Mutations in a nanobody designed against thioredoxin

The target was thioredoxin from Eubacteriales: MKLSSKEQFDALLAGNKPVVVDFFATWCGPCKMFAPTFEAAAEKHDDIEFLKVDVDEFEDLAVSLGISYVPTIMLFKGGEKIDYFVGPKKEEDFEAFLKQAL

The starting nanobody, numbered sequentially rather than by an antibody scheme, was: QVQLQESGGGLVQPGGSLRLSCAASGLTFSLYNMGWFRQAPGKEREFVAMINWVDGSTDYADSVKGRFTISRDNGKNTVYLQMDSLKPEDTAVYYCAAARFVPYHDGKVVGFDSWGQGTQVTVSS

Predicted starting complex, target first:
């Protein structure tokens, strides 16, 4: 799901599921390349919240989290960042990344 | 509106050195990634170097590692490219670039948002 407000972001992180965030830009080729992998994983994992954040719409949030590269994928558990990576990953590597929250 | 103005290009012999400068305006300079790209005739524009705004870390194309150094002076809104041990294959138009967020794929920077007009560097034997 695409983020619509900062309050929504805070509410998701405060929830009882892990949250994985794809920080992307609409003009970013590598972001478009990763999007299908992110979306396919979202259909498989009901136990993880999958969130997309457009860095141009949420610049202050992205800057506050130190986002400099797109795509940046961050994994949150219990409201805290537990890991991240930069750039597209293959499905197998992304699934291994997600396991850290399960 | 972001404006980038390169200077310092010219003609140099192989093994020589040049220092490029890029003055930036219309932006909060300390919050932008700054970089250099180059384009040789008949080739696509290629990444040369960038300096990250978050921690000041630098990244270089393999072809220039150990020979080129990027640096920035936030007090002067200026980014520099020190080019040493120049080779004929370094001949290109060099472009200054700026971006808040940088596309990244497979260990490589793949683009920037704002561009200067370019400065010619020619290395001839």
């Amino acid at each position: 799901m695409k983020l619509s407000s900062k309050e929504q972001f805070d509410a998701l992180l405060a929830g009882n599921k892990p949250v994985v965030v794809d920080f992307f830009a609409t003009w970013c080729g590598p972001c478009k390349m990763f999007a299908p992998t992110f979306e396919a994983a979202a259909e498989k994992h009901d136990d993880i919240e999958f969130l997309k954040v457009d860095v141009d719409e949420f610049e202050d949030l992205a800057v506050s989290l130190g986002i400099s590269y797109v795509p940046t994928i961050m994994l949150f558990k219990g409201g805290e960042k537990i890991d991240y990576f930069v750039g597209p990953k293959k499905e197998e590597d992304f699934e291994a990344f997600l396991k850290q929250a399960l | 509106q972001v404006q980038l103005q390169e200077s310092g290009g010219g003609l140099v012999q192989p093994g020589g050195s040049l220092r490029l400068s890029c003055a930036a305006s219309g932006l909060t300079f300390s919050l932008y990634n700054m970089g250099w790209f180059r384009q040789a005739p008949g080739k696509e524009r290629e990444f040369v170097a960038m300096i990250n705004w978050v921690d000041g870390s630098t990244d270089y194309a393999d072809s220039v590692k150990g020979r080129f150094t990027i640096s920035r002076d936030n007090g002067k809104n200026t980014v520099y490219l020190q080019m040493d041990s120049l080779k004929p294959e370094d001949t290109a138009v060099y472009y200054c670039a700026a971006a808040r967020f940088v596309p990244y794929h497979d260990g490589k920077v793949v683009g920037f948002d704002s561009w200067g007009q370019g400065t010619q560097v020619t290395v001839s034997s």

Every structure and outcome below reflects how a predictive model saw the interface, and none was measured in a laboratory.

Candidate 1. With the starting design as the reference, the binder's CDR3 loop was mutated from R to N at position 100. Predicted affinity fell sharply. R100 had formed a salt bridge with E59, on a target helix, and the candidate could not be placed reliably on the target. Asparagine is short and neutral, so it probably could not stand in for arginine's long, charged side chain.

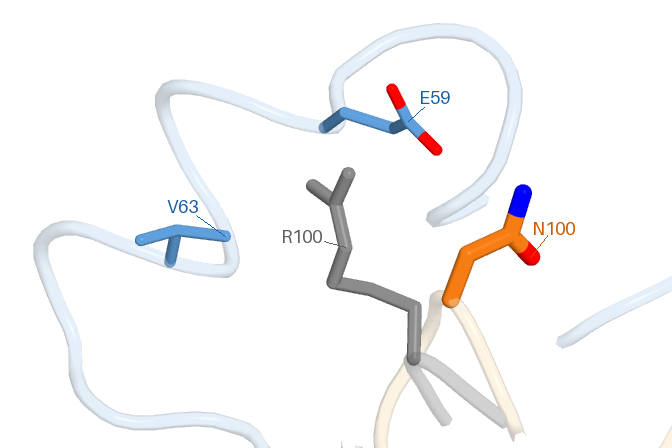
R to N at position 100, overlaid on the reference pose, with the old side chain gray, the new one orange, and target E59 and V63 blue. Dashes in these pictures mark polar contacts in a single prediction; the description keeps to bonds found in a majority of the models.

Candidate 2. Mutating V to P at position 102, in CDR3, lowered predicted affinity. V102 had lain against target Y69 and made backbone hydrogen bonds with S68 and V70 in the same target loop. Proline kept the Y69 and V70 contacts but lost the bond to S68, plausibly because it has no backbone NH to donate. New packing between binder V109 and target Y69 did not make up the difference.

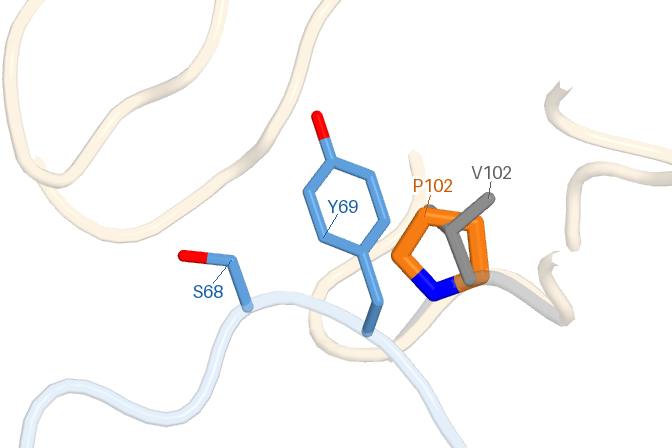
V to P at position 102, with target S68 and Y69.

Candidate 3. V to G at position 102 was combined with V to F at position 110, and predicted affinity dropped steeply. In the reference, V102 paired with the target backbone and V110 rested on target P30. The candidate had no dependable pose. Glycine may have loosened CDR3, or phenylalanine may have fitted poorly, but the effects could not be separated.

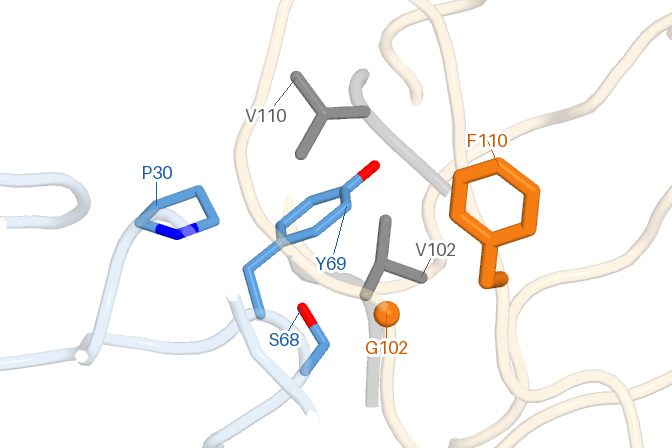
V to G at position 102 and V to F at position 110, with target P30, S68 and Y69.

Candidate 4. R to E at position 100 brought a large fall in predicted affinity. The mutation replaced the salt bridge partner of target E59 with another negative charge. Repulsion was a reasonable explanation, although the new pose was uncertain and neutral asparagine had also fared badly, suggesting that losing arginine was costly in itself.

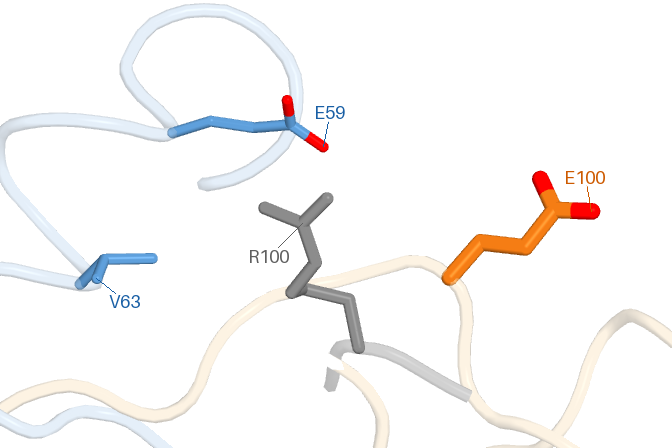
R to E at position 100, overlaid on the reference pose beside target E59 and V63.

Candidate 5. With R to W at position 100 and F to M at position 101, predicted affinity fell far below the reference. F101 had sat among target V55, E59, A62, I67 and V70, a largely hydrophobic patch well suited to an aromatic ring. The candidate gave up both that ring and the charge that paired with E59. No trustworthy pose emerged, and the loss could not be divided between the mutations.

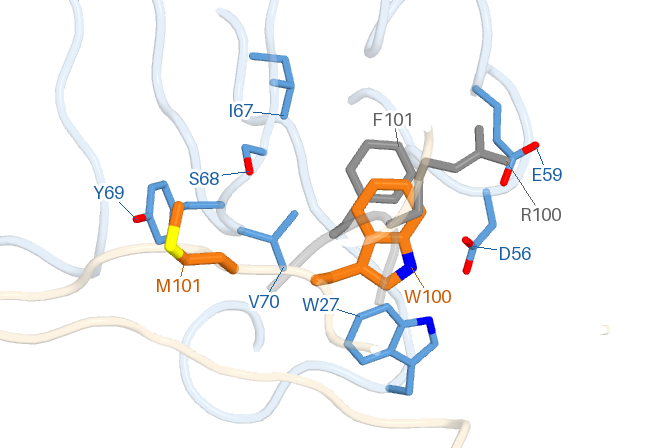
R to W at position 100 and F to M at position 101, overlaid on the reference pose near target W27, E59, I67 and V70.

Candidate 6. In CDR2, N to F at position 52 was paired with V to Y at position 54. Predicted affinity fell. N52 had hydrogen bonded to target S68, and V54 had lain against target G66. Phenylalanine cannot make that side-chain bond, and either ring might have crowded the target loop, but the candidate's placement was too uncertain to tell.

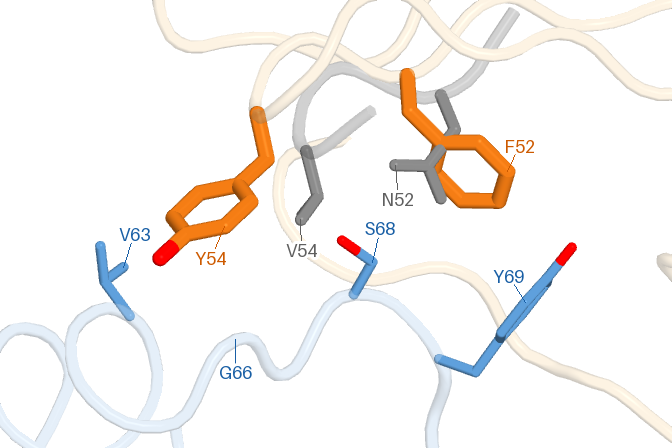
N to F at position 52 and V to Y at position 54, with target V63, G66, S68 and Y69.

Candidate 7. Changing R to H at position 100 cut predicted affinity severely. No reliable pose was found. Histidine is shorter than arginine and mostly uncharged at neutral pH, so, like asparagine and glutamate, it probably lacked the reach and positive charge that suited the surface around target E59.

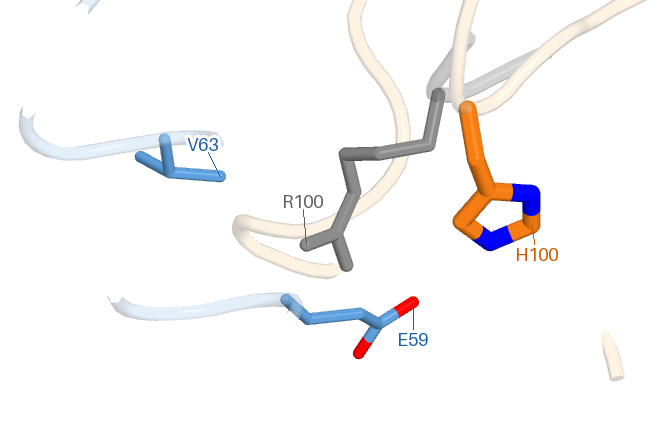
R to H at position 100, overlaid on the reference pose beside target E59 and V63.

Candidate 8. W to V at position 53, in CDR2, left predicted affinity about the same. Tryptophan had covered V63 on the target helix, whereas valine only grazed target S68. The large ring therefore seemed dispensable in this setting, but the mutation offered no gain and was not kept.

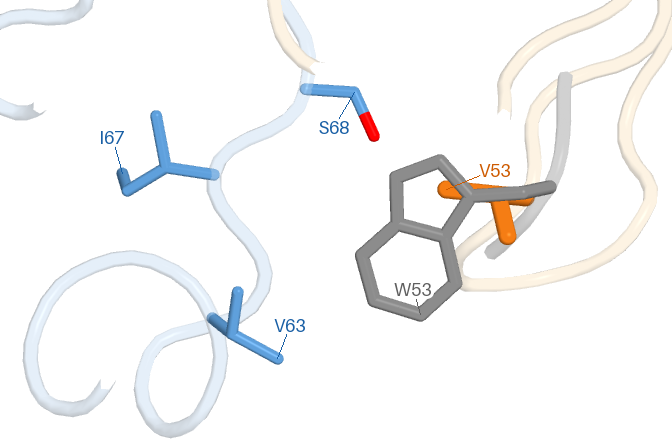
W to V at position 53, with target V63, I67 and S68.

Candidate 9. F to Y at position 101 and V to Y at position 102 were made together, and predicted affinity fell heavily. The reference used these residues to cover the hydrophobic patch and pair with the backbone of target S68 and V70. Burying a hydroxyl at 101 or adding bulk at 102 could have been costly, though the candidate gave no firm pose to support either reading.

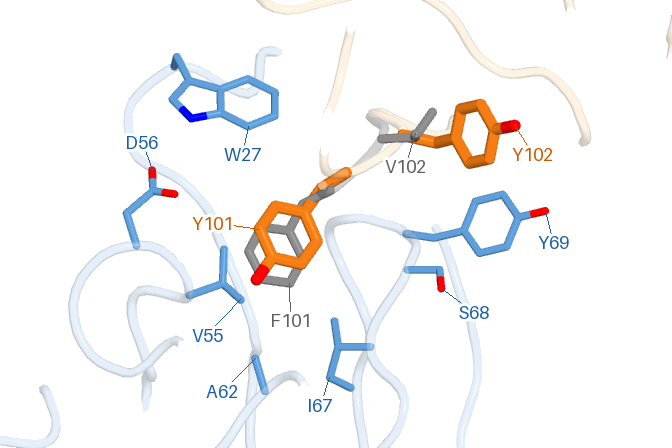
F to Y at position 101 and V to Y at position 102, near target V55, A62, I67, S68 and Y69.

Candidate 10. V to Y at position 109, in CDR3, raised predicted affinity. Valine had scarcely reached target Y69, while tyrosine packed against it, probably because the longer aromatic side chain bridged the gap. Binder P103 also gained contacts with target C28 and V70. This candidate became the reference.

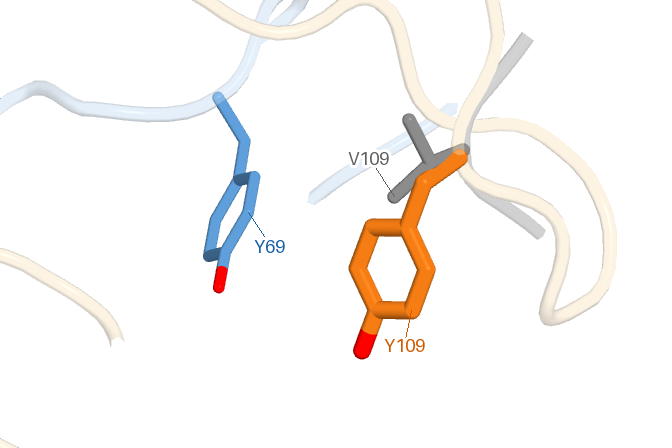
V to Y at position 109, with target Y69.

Candidate 11. After Y to L at position 104, in CDR3, predicted affinity held steady. Leucine preserved the packing against target Y69 and V86 and the backbone hydrogen bond with V70, while binder F101 picked up a contact with target S68. A hydrophobic side chain without a ring apparently sufficed here. The reference kept Y104.

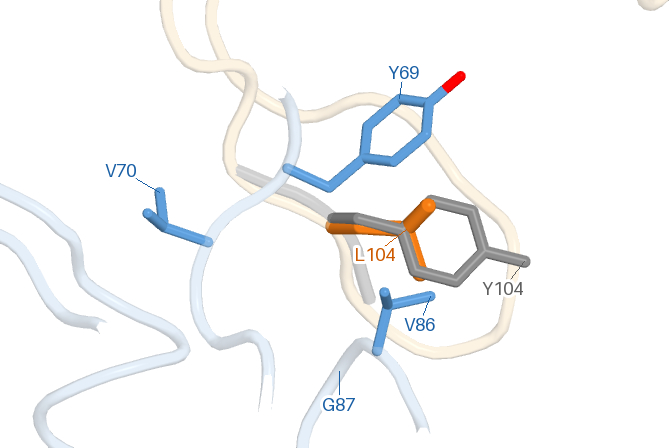
Y to L at position 104, with target Y69, V70, V86 and G87.

Candidate 12. N to D at position 33, in CDR1, accompanied V to G at position 54. Predicted affinity fell a long way. N33 had hydrogen bonded to the backbone of target S68, and V54 had covered target G66. Aspartate lacks the amide donor of asparagine and glycine has no side chain to pack, so either could have contributed. The new contacts could not be read with confidence.

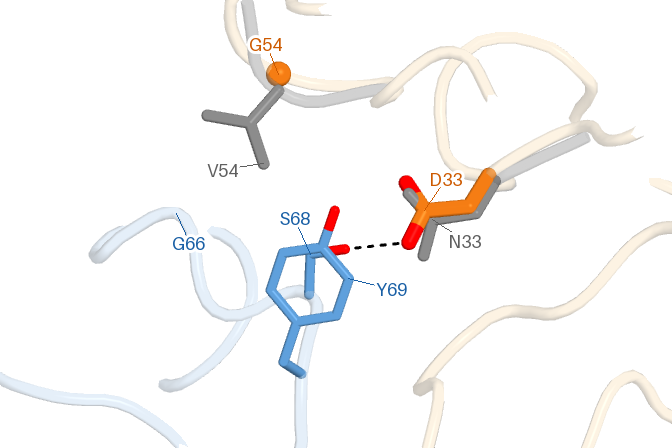
N to D at position 33 and V to G at position 54, with target G66, S68 and Y69.

Candidate 13. Combining R to P at position 100 with Y to G at position 109 greatly reduced predicted affinity. The mutations removed the side chains that had engaged target E59 and Y69, and no convincing pose remained. Proline may also have distorted CDR3. The result agreed with earlier findings at both positions without isolating either.

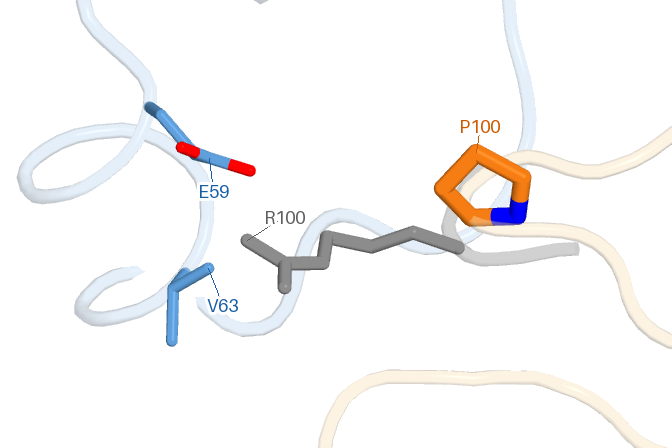
R to P at position 100, overlaid on the reference pose beside target E59 and V63.

Candidate 14. With N to Y at position 52 and R to K at position 100, predicted affinity dropped sharply. In the reference, N52 hydrogen bonded to target S68 and Y69, and R100 paired with target E59. The candidate's pose was unresolved. Lysine retained the positive charge, but because tyrosine at 52 could have caused the fall alone, it remained unclear whether lysine could replace arginine.

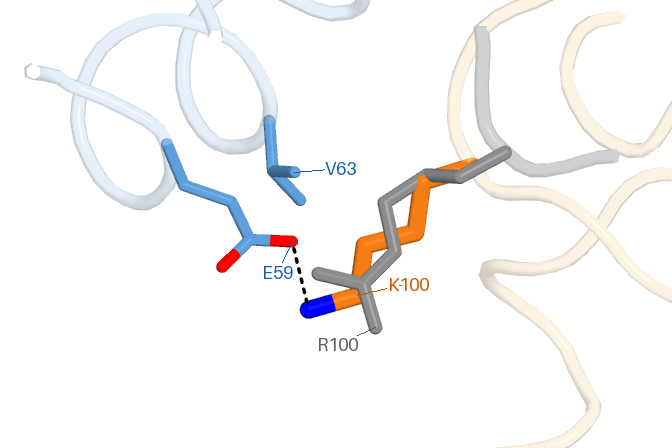
R to K at position 100, with target E59 and V63.

Candidate 15. In CDR3, H to Y at position 105 was paired with V to Y at position 110. Predicted affinity rose. Y105 met the same target residues as histidine had, namely P30, M33 and P88, while Y110 settled against P30, which valine had only brushed in the reference. Aromatic rings often stack well on proline, which may explain the gain, though neither mutation was tested alone. Both were carried into the new reference.

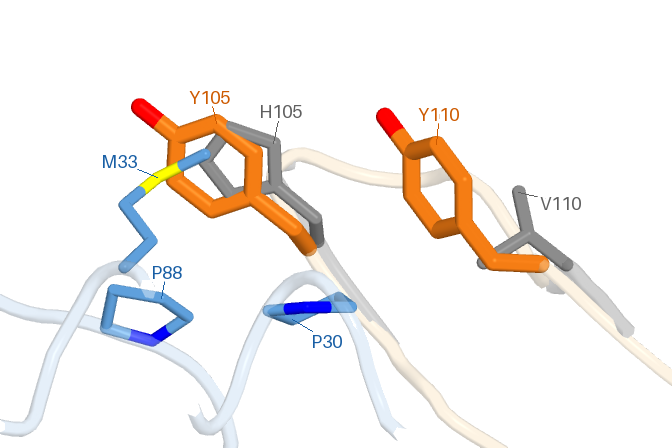
H to Y at position 105 and V to Y at position 110, with target P30, M33 and P88.

Candidate 16. P to A at position 103, in CDR3, brought a large rise in predicted affinity. Proline had contacted target W27, C28, P30 and V70, whereas alanine kept only C28. Binder N33 also lost its hydrogen bond to target S68, and binder M50 and N52 lost their packing and hydrogen bond, respectively, with target Y69. These losses did not explain the gain. One possibility was that removing the rigid proline let the loop sit more comfortably. The candidate became the reference.

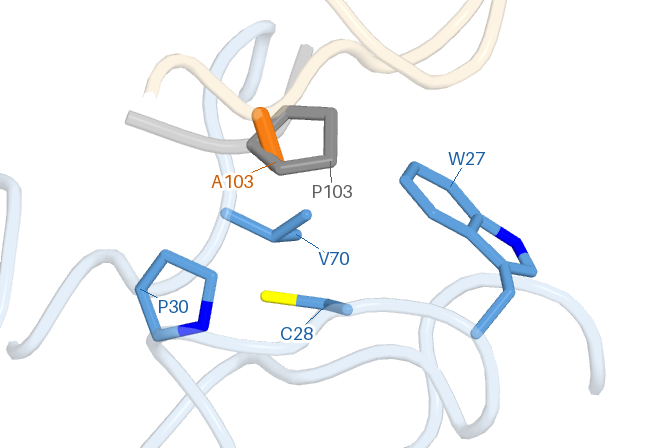
P to A at position 103, with target W27, C28, P30 and V70.

Candidate 17. Y to L at position 105 made little difference to predicted affinity. In the current reference, tyrosine lay against target G29 and P30, and leucine retained only P30. Nonpolar contact with that proline appeared to be enough. The mutation was not adopted.

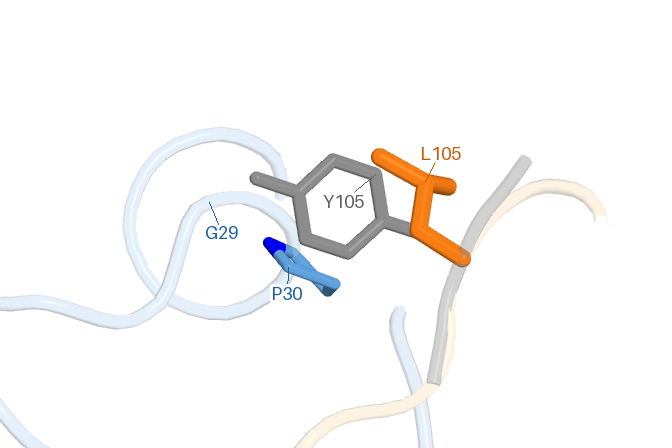
Y to L at position 105, with target G29 and P30.

Candidate 18. M to I at position 50, in CDR2, was combined with V to F at position 102, and predicted affinity fell. Position 50 made only marginal contact with target Y69 before and after. F102 kept the backbone bonds and the Y69 contact and added packing against target S68, but binder A103 lost contact with target C28. The ring may have shifted CDR3, although an effect of isoleucine could not be excluded. The reference was unchanged.

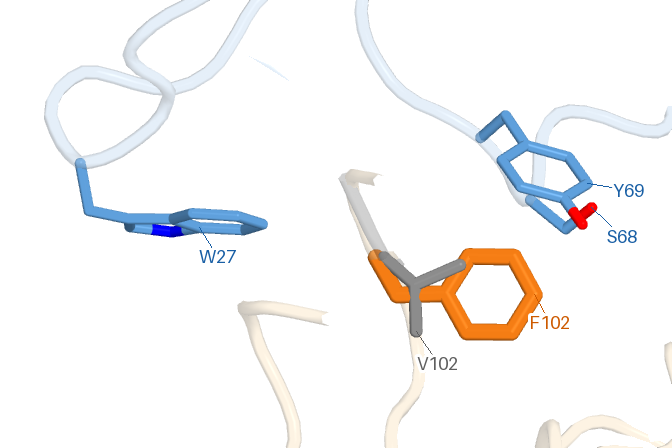
V to F at position 102, with target W27, S68 and Y69.

The best design was candidate 16, which carried P to A at position 103, H to Y at position 105, and V to Y at positions 109 and 110. Its predicted affinity was far above that of the starting design, and its interface was modelled with confidence.

Its sequence was: QVQLQESGGGLVQPGGSLRLSCAASGLTFSLYNMGWFRQAPGKEREFVAMINWVDGSTDYADSVKGRFTISRDNGKNTVYLQMDSLKPEDTAVYYCAAARFVAYYDGKYYGFDSWGQGTQVTVSS

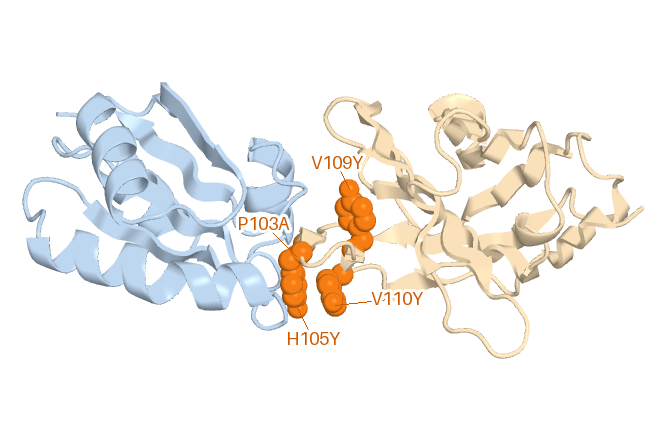
The whole final complex, with the target pale blue, the binder pale orange, and side chains that differ from the start as orange spheres.

For this target, the predictions favored an interface centered on CDR3. Binder F101 covered the largely hydrophobic patch around target W27, V55, A62, V63 and I67, and a compact valine at 102 paired its backbone with target S68 and V70. Arginine was preferred at 100, where every candidate that replaced it fell sharply. In the final model it lay against target V63 without the E59 salt bridge, so its length may have mattered as well as its charge. Alanine was strongly favored over proline at 103, and tyrosine over valine at 109, facing target Y69. Tyrosines at 105 and 110 helped as a pair near target P30, although Y110 was not among the final contacts. In CDR2, N52 supplied a hydrogen bond to target S68 and V54 a small nonpolar surface against G66.

The predictions tolerated valine at binder position 53 and leucine at 104 or 105. They argued against losing R100 or placing proline at 102. On the weaker evidence of paired mutations, they also disfavored replacing F101, putting glycine or an aromatic ring at 54 or 102, and giving up the asparagines at 33 and 52.